# Designing a minibinder against a flavin reductase like domain-containing protein

The binder covers a mixed surface on its target, a flavin reductase like domain-containing protein from Lachnospiraceae: tryptophan side chains, a helix end with accessible backbone, and loops rich in charged residues. All structures and binding outcomes described here are computed predictions, and none comes from an experiment.

Target sequence: MHTFQPLPFDLVEFNPFTKIGKEWALVTAGNKEKANTMTVSWGGVGVLWGKNVAFIFVRDSRYTKEFIDANEFFSITFLSGQYRDALNYCGSHSGRDEDKFAAAGLNLATRHNIPYVDEGNFVLLCEKMSATRITEDSFLLPEIKEKWYKDGDMHTMYVAEIIDILAR

Starting binder sequence: NEKEEIAELISAARQVVYYLADQLFALIRKLEESGAVSEEEIEELRPDVLEASQDANSFLDRLERRNQ

Here is the predicted structure of the unmutated complex.
Amino acid sequence: MHTFQPLPFDLVEFNPFTKIGKEWALVTAGNKEKANTMTVSWGGVGVLWGKNVAFIFVRDSRYTKEFIDANEFFSITFLSGQYRDALNYCGSHSGRDEDKFAAAGLNLATRHNIPYVDEGNFVLLCEKMSATRITEDSFLLPEIKEKWYKDGDMHTMYVAEIIDILAR
Amino acid sequence: NEKEEIAELISAARQVVYYLADQLFALIRKLEESGAVSEEEIEELRPDVLEASQDANSFLDRLERRNQ
Repeated sequence: MHTFQPLPFDLVEFNPFTKIGKEWALVTAGNKEKANTMTVSWGGVGVLWGKNVAFIFVRDSRYTKEFIDANEFFSITFLSGQYRDALNYCGSHSGRDEDKFAAAGLNLATRHNIPYVDEGNFVLLCEKMSATRITEDSFLLPEIKEKWYKDGDMHTMYVAEIIDILAR
Repeated sequence: NEKEEIAELISAARQVVYYLADQLFALIRKLEESGAVSEEEIEELRPDVLEASQDANSFLDRLERRNQ
């Protein structure tokens, strides 16, 4: 279990409701010299525009958004349950104030100059295709806006092609 | 001066947010390990802590930008 290997899409067994919603993941963006990571509990995978895609949601205010916007690629890293403390940490602490990799005991790795978290066991390497800011008039159920967007700090939905899957 | 004082307050508030998030996650782990709460309850509590922490950090980020 030392080396990530490419995994064909036909062999993927992935349940986003557990992998993302319950286990969470790390979204990492930047490059080999400077990267940042954040914990996400929202998102998914699917097929759009004839491509296998992942989608993530990032608030306007988040530090990691700066890295995602500045780069063509990001990664989504899934980790085993032994890393729950690291996921808790990366979700509750800002990389603006600290080196989150060091603080959480995580190591940056790269594949094709795309940063990801080395401690993962399943990694989606993603190339951004679209960025759509959710707007206030989008909500057909007004309680969603009321609960999540009272202060106007909206999410942007990023849809990205999954260009490679690494597994070990 | 006023800008420096506000910056120091924002920094202090951020450390409180970090501390509370860390303690709440540690408490949730304790409850989980003891069996005092169900897996379903844990799955509700963890996202609540994450979301509250992220909202607080986002608010502080916006205050910091306004103070610049």

The 68-residue binder meets this surface with two helices. Each variant is built on the incumbent, the best design so far, and compared with it. Mutations carry forward only when their variant becomes the incumbent.

## The surface around target Lys22 and Trp24

What happens when the binder takes Glu43Ser and Arg65Gln?

Predicted affinity stays about the same, and the starting design remains the incumbent. On helix 2, Ser43 gives up the glutamate's salt bridge to target Lys22, while position 65 has no lasting contact before or after. That bridge appears dispensable.

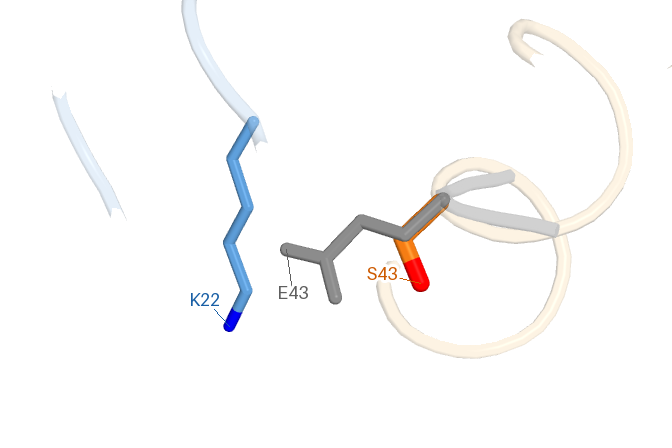
Binder mutation Glu43Ser beside target Lys22, with the old side chain gray, the new one orange and the target blue. Only one of the repeated predictions is pictured each time, with dashes for its possible hydrogen bonds; the text counts only contacts that most of the models share.

How do Leu50Arg and Glu51Asn fare together?

The modelled interaction gets much weaker. Like the leucine, Arg50 on helix 2 lies against target Trp24 and Gly91, and it adds a hydrogen bond to target Ser41. Asn51 still meets target Trp148, but binder Asp55 loses its salt bridge to target Arg59. Partly burying a charge may cost more than the new bond repays.

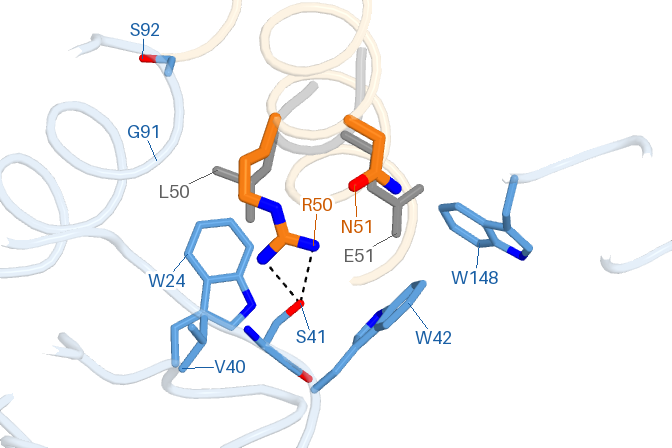
Leu50Arg and Glu51Asn among target Trp24, Ser41, Gly91 and Trp148.

What follows from Phe25Met with Leu50Asn?

Predicted affinity falls sharply. Met25 on helix 1 keeps the contact with target Asn88. Asn50 leaves target Trp24 and hydrogen bonds to the backbone of target Ser92, while binder Glu51 and Asp55 lose their partners. Reduced nonpolar cover for the tryptophan is a plausible cause, though either mutation could contribute.

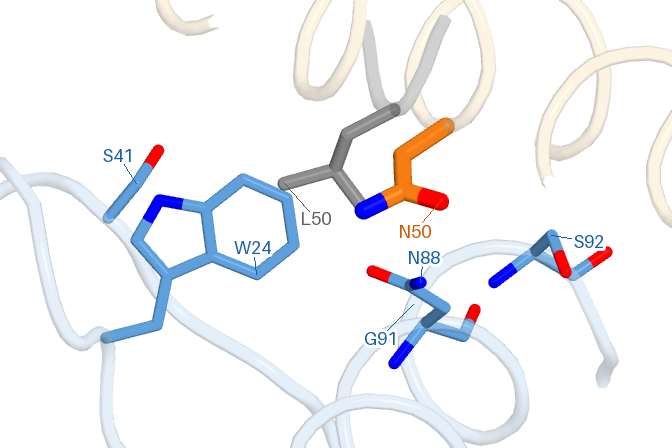
Leu50Asn with target Trp24, Gly91 and Ser92.

Where does a variant with Asp22Ser and Arg46Tyr stand?

It comes out far behind in the prediction. Ser22 on helix 1 loses the aspartate's hydrogen bond to target His93. On helix 2, Arg46 lies along target Trp24 and Arg84 and hydrogen bonds to target Asn88 and the Lys22 backbone. Tyrosine keeps only the tryptophan contact, suggesting that its ring cannot replace arginine's polar reach.

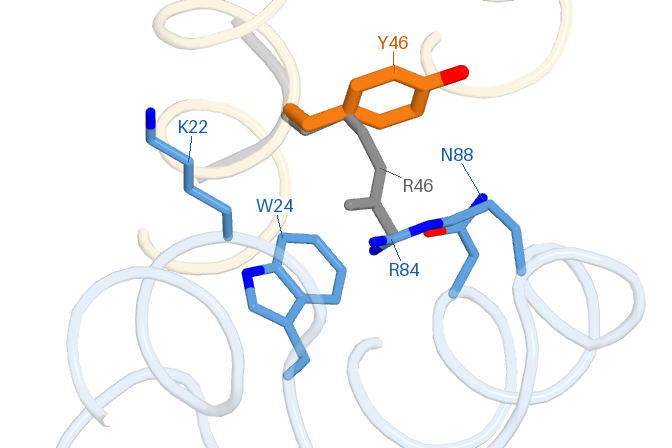
Arg46Tyr with target Lys22, Trp24, Arg84 and Asn88.

And if Arg46Tyr is paired with Ser58Trp?

This pair is predicted to be very harmful, and the binder cannot be placed reliably. The mutations remove the arginine's network and replace a small helix 2 residue, hydrogen bonded to target Ser61, with a bulky ring. Their separate costs are unknown.

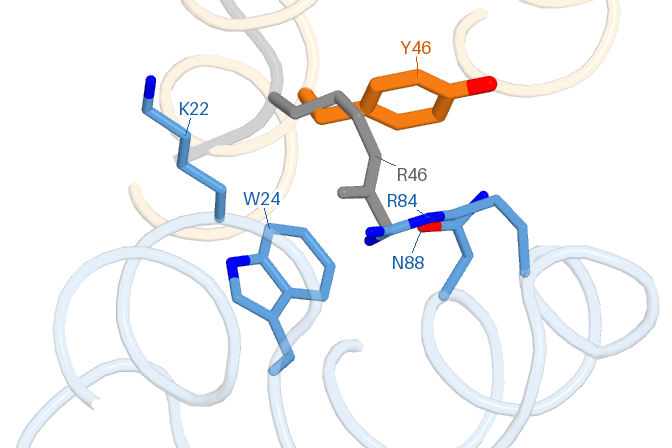
Arg46Tyr shown near target Lys22, Trp24, Arg84 and Asn88.

## The target's tryptophans and the His93 loop

What is the effect of Tyr18Arg, Ile42Leu, Glu43Arg and Leu50Glu?

Predicted affinity decreases greatly, with no dependable binding geometry. In the incumbent, Tyr18 on helix 1 rests on target Ser92 and His93 and hydrogen bonds to target Asp97 and the Ser94 backbone, whereas Ile42 only grazes target Arg84. Losing that ring, charging position 50 and facing target Lys22 with an arginine could all hurt.

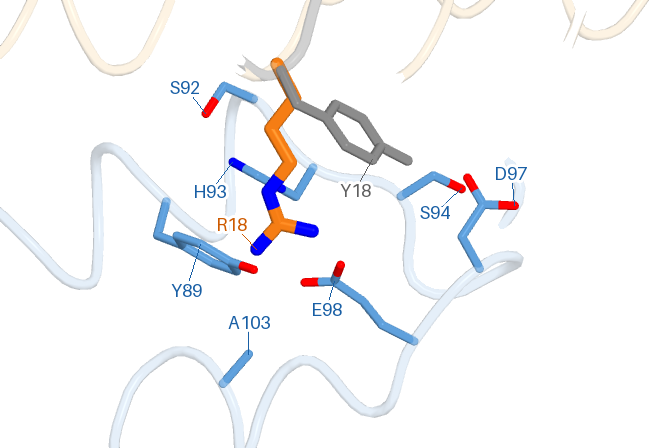
Tyr18Arg, overlaid on the earlier design's pose, with target Ser92, His93, Ser94 and Asp97.

How does the binder respond to Pro47Tyr and Arg65Gln?

Predicted affinity rises, and both mutations enter the new incumbent. Pro47 on helix 2 touches target Trp24; the tyrosine instead reaches target Ser41 and Trp148 and hydrogen bonds to target Trp42. Gln65 only brushes target Arg96. The contacts suggest a benefit from a longer, polar-tipped side chain at 47, although that mutation is not tested alone.

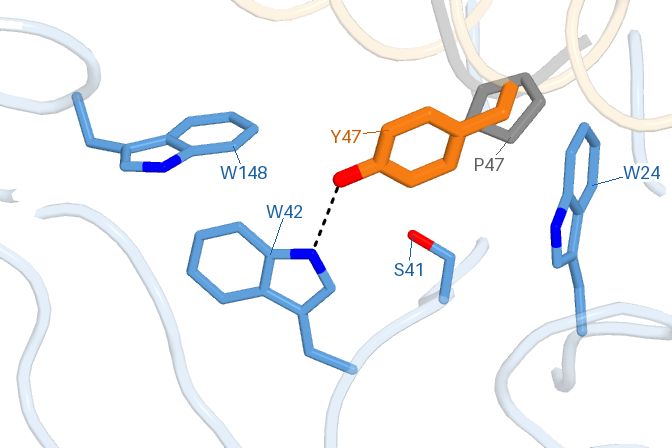
Pro47Tyr among target Trp24, Ser41, Trp42 and Trp148.

## The charged rim

What do Phe25Lys and Glu32Val do on helix 1?

They make the modelled interaction much weaker, leaving the binder's placement uncertain. The variant gives up the ring that rests on target Asn88 and the carboxylate that pairs with target Arg84. Lysine lacks the flat surface and valine the charge, so both may matter.

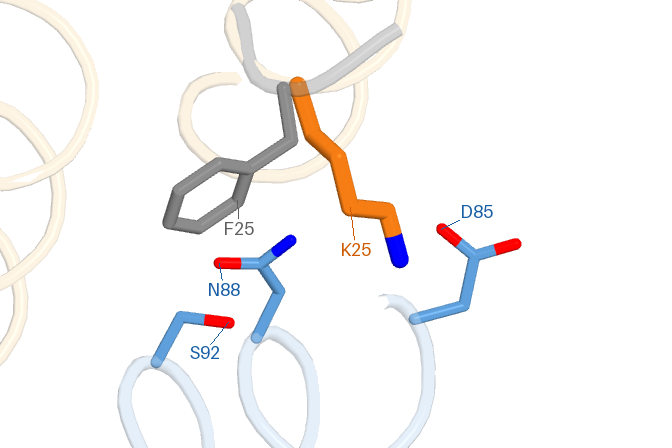
Phe25Lys with target Asp85, Asn88 and Ser92.

How does Arg14His with Glu43Lys compare with the incumbent?

It comes out behind in the prediction. Arg14 on helix 1 forms a salt bridge with target Asp97, which histidine hardly reaches. Lys43 still touches target Lys22 but cannot pair with its charge. Since serine at 43 is tolerated, the cost more likely comes from the added positive charge or from position 14.

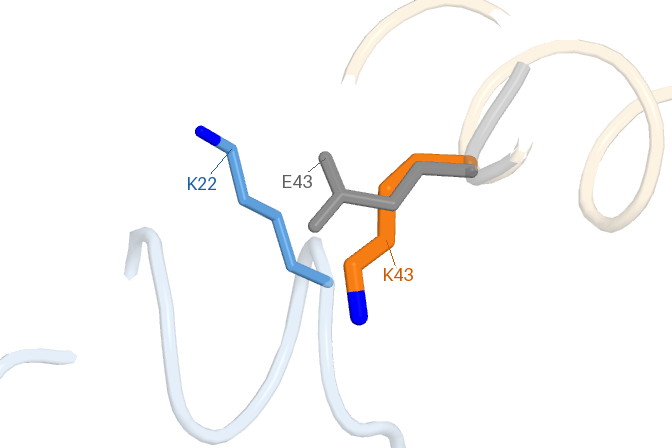
Glu43Lys beside target Lys22.

## Helix 2 and the neighboring face of helix 1

What comes of Tyr47Gln and Asp61Met?

The pair is predicted to be harmless but brings no gain, so it is not kept. Gln47 trades the tyrosine's contacts for hydrogen bonds to target Trp24 and Ser41. Binder Met61 exchanges a salt bridge with target Arg96 for contact with target Ser61. Gains and losses may cancel, and position 47 apparently need not be aromatic.

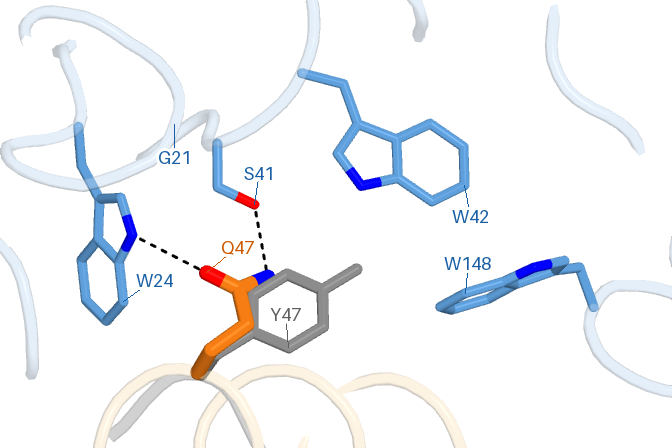
Tyr47Gln with target Trp24, Ser41, Trp42 and Trp148.

What if helix 2 carries Glu51Arg and Ser53Arg?

Predicted affinity falls steeply, and no trustworthy complex emerges. In the incumbent, Glu51 sits against target Trp148 and Ser53 against target Ser92. Long, positive side chains may crowd these sites or be repelled by the target's own arginines.

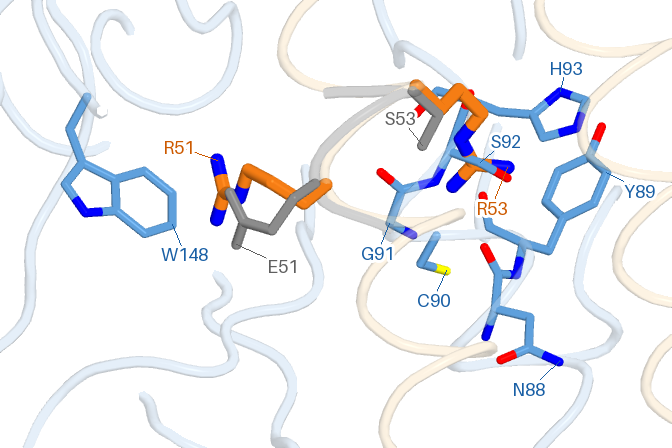
Glu51Arg and Ser53Arg, overlaid on the earlier design's pose, with target Gly91, Ser92 and Trp148.

Which way do Phe25Ile and Gln65Glu move the prediction?

The modelled interaction gets far weaker. Ile25 still meets target Asn88, and Glu65 loses only a marginal contact with target Arg96. These small differences do not explain so large a change.

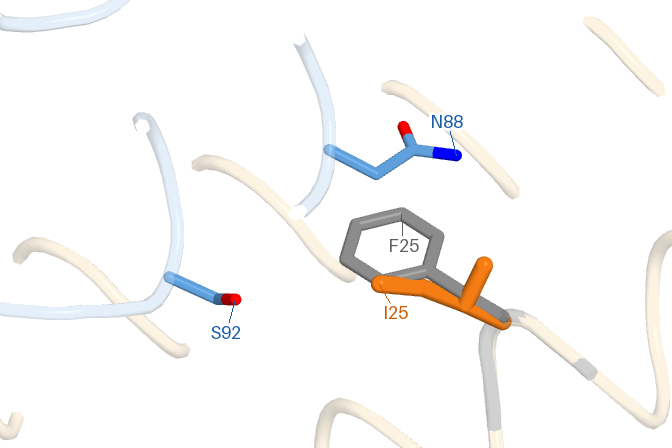
Phe25Ile beside target Asn88 and Ser92.

What results from Leu50Gln with Asp55Ala?

Predicted affinity decreases markedly. Gln50 stays against target Trp24 and Gly91 and adds a hydrogen bond to the target's Ser92 backbone, while Ala55 cannot keep the salt bridge to target Arg59. Binder Gln54 also loses its bond to the backbone of target Thr39. Both a polar group in the leucine's place and the missing bridge are plausible costs.

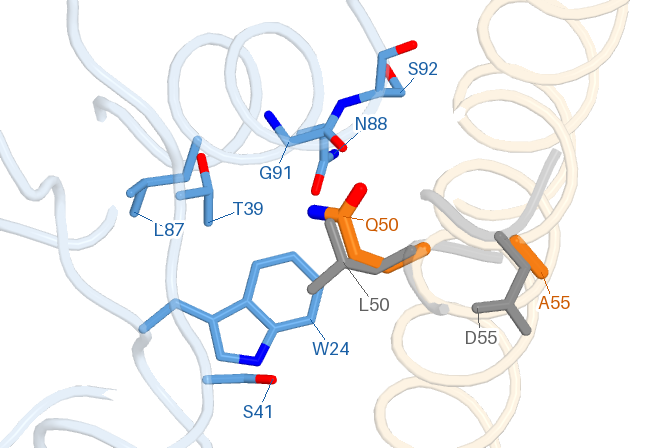
Leu50Gln and Asp55Ala, with target Trp24, Thr39, Gly91 and Ser92.

## The target stretch from Arg84 to Asp97

How do Tyr18Gln, Arg29Gln, Arg46Glu and Gln65Ile fare?

Together they are predicted to be harmful. Gln18 hydrogen bonds to target His93 and the Ser94 backbone but loses target Ser92 and Asp97. Gln29 on helix 1 gives up a salt bridge to target Asp85, and Ile65 makes no lasting contact. Glu46 loses target Asn88 and pairs with target Arg84, but binder Glu32 loses its own bridge to that arginine, so the new pairing may add little.

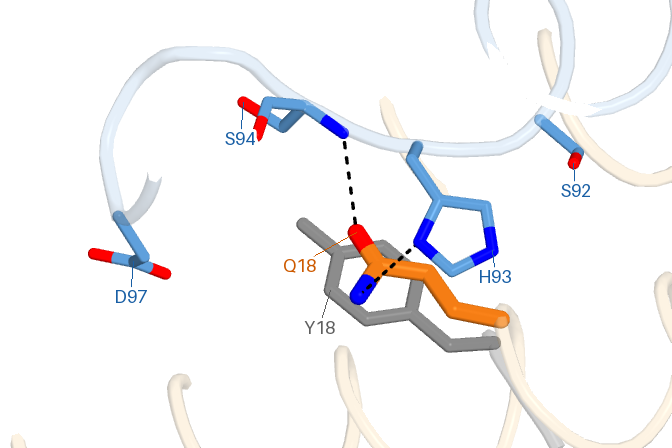
Tyr18Gln with target Ser92, His93, Ser94 and Asp97.

Where do Asp22Asn, Glu32Pro, Tyr47Gln and Glu64Asp leave the design?

It comes out far behind in the prediction, without a reliable arrangement on the target. Pro32 removes the charge that pairs with target Arg84 and may distort helix 1, while Asn22 alters the partner of target His93. Gln47 is tolerated in an earlier variant and Glu64 scarcely meets target Arg96, making those sites less likely causes.

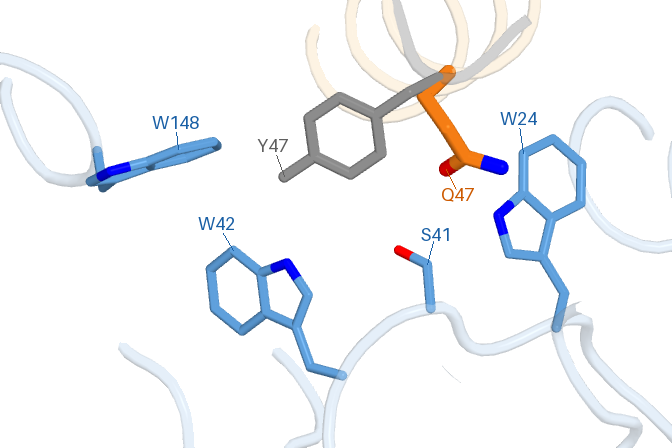
Tyr47Gln, overlaid on the earlier design's pose, with target Trp24, Ser41, Trp42 and Trp148.

What happens with Tyr18His, Glu32Tyr, Leu50Gly and Ser58Thr?

Predicted affinity falls a long way, and the binder shifts on the target. His18 retains only target His93, Tyr32 loses target Arg84, and Thr58 touches target Ser61 without the serine's hydrogen bond. Gly50 has no side chain to cover target Trp24. Binder Glu51 gains salt bridges to target Arg59 and Arg62, which apparently cannot compensate.

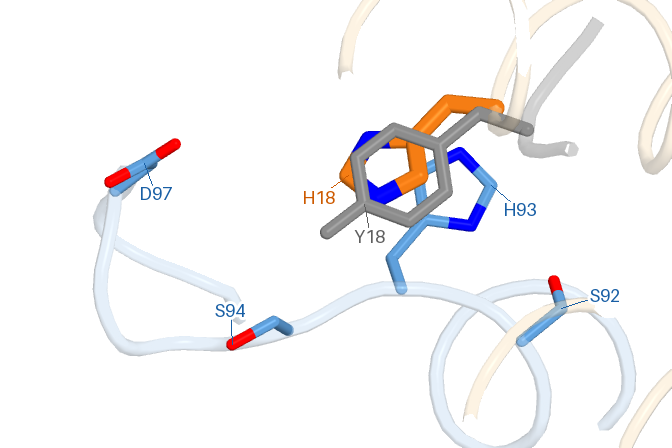
Tyr18His with target Ser92, His93, Ser94 and Asp97.

And when Tyr18His comes with Arg46Ile?

The modelled interaction becomes much weaker. His18 keeps target His93 and the Ser94 backbone but loses target Ser92 and Asp97. Ile46 touches target Trp24 yet cannot hydrogen bond to target Asn88, and binder Asp55 loses its salt bridge. Both replacements seem too short to span their sites.

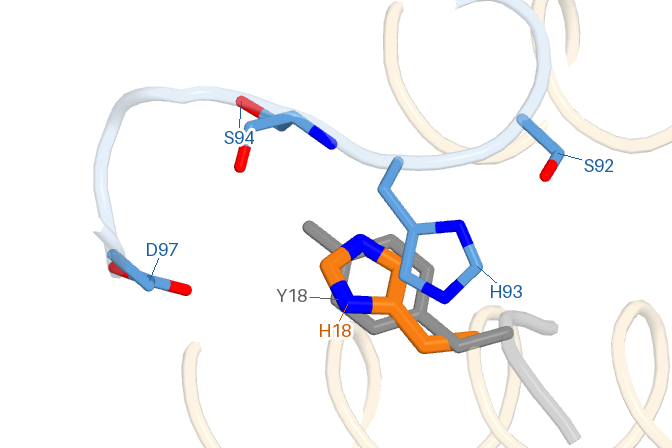
Tyr18His shown against target Ser92, His93, Ser94 and Asp97.

What do Ile28Glu and Glu64Asn bring?

Predicted affinity is essentially unchanged, and the incumbent stays. Ile28 on helix 1 has no regular partner, whereas glutamate forms a salt bridge with target Arg84. Asn64 loses a faint contact with target Arg96. An extra bridge at the rim may earn little because water already solvates such charges well.

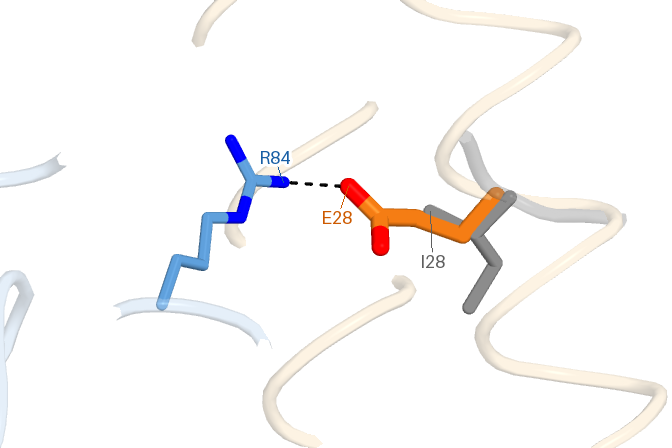
Ile28Glu beside target Arg84.

## The target loops around Ser41, Ser61 and His93

What is the outcome of Arg29Lys, Glu51His, Asn57Leu and Ser58Asp?

Predicted affinity increases, and this variant becomes the incumbent. Lys29 preserves the salt bridge to target Asp85. His51 keeps target Trp148, adds target Trp42 and hydrogen bonds to target Ser41. Leu57 swaps a hydrogen bond to the target's Ser92 backbone for packing against that residue and target His93.

Asp58 retains the bond to target Ser61 and gains salt bridges to target Arg59 and Arg62, despite lying near the like charge of target Asp153. Broader packing and better charge matching probably outweigh the bridges lost by binder Arg14 and Glu43, but no single mutation can be credited.

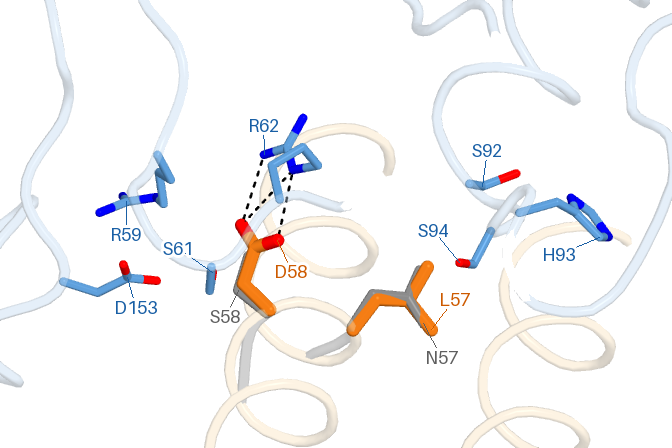
Ser58Asp and Asn57Leu with target Arg59, Ser61, Arg62, Ser92, His93 and Asp153.

## The whole interface

The best design overall carries Arg29Lys, Pro47Tyr, Glu51His, Asn57Leu, Ser58Asp and Arg65Gln. It comes out far ahead of the starting design in the prediction, and its interface is modelled with confidence.

Final binder sequence: NEKEEIAELISAARQVVYYLADQLFALIKKLEESGAVSEEEIEELRYDVLHASQDALDFLDRLEQRNQ

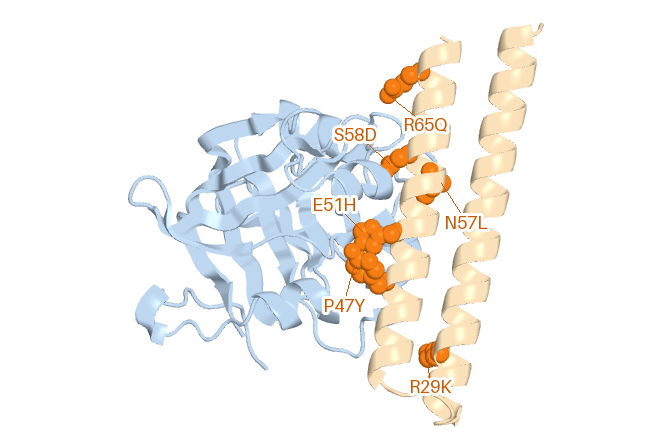
The final complex, with the target pale blue, the binder pale orange and side chains that differ from the start as orange spheres.

The predictions favor a binder that keeps a nonpolar Leu50 against target Trp24 and Gly91, Tyr18 along the target's His93 loop, Phe25 on target Asn88, and a long, hydrogen-bonding Arg46 between target Trp24 and Asn88. Every variant that changes one of these has lower predicted affinity, though always with other mutations present.

Around them, the predictions favor side chains at binder positions 47 and 51 that can hydrogen bond among the target's tryptophans, such as tyrosine and histidine. The favored combination also has leucine at 57 and aspartates at 55 and 58, facing the patch formed by target Arg59 and Arg62. On helix 1, it retains Asp22, a positive residue at 29 and Glu32, opposite target His93, Asp85 and Arg84 respectively. Salt bridges from binder positions 28, 43 and 61 seem to matter less.

The changes to avoid, as far as these combined mutations show, are polar residues or glycine at binder position 50, loss of the ring at 25, replacement of Tyr18 or Arg46, and arginines together at 51 and 53. A new hydrogen bond or salt bridge appears most useful when the existing packing survives alongside it.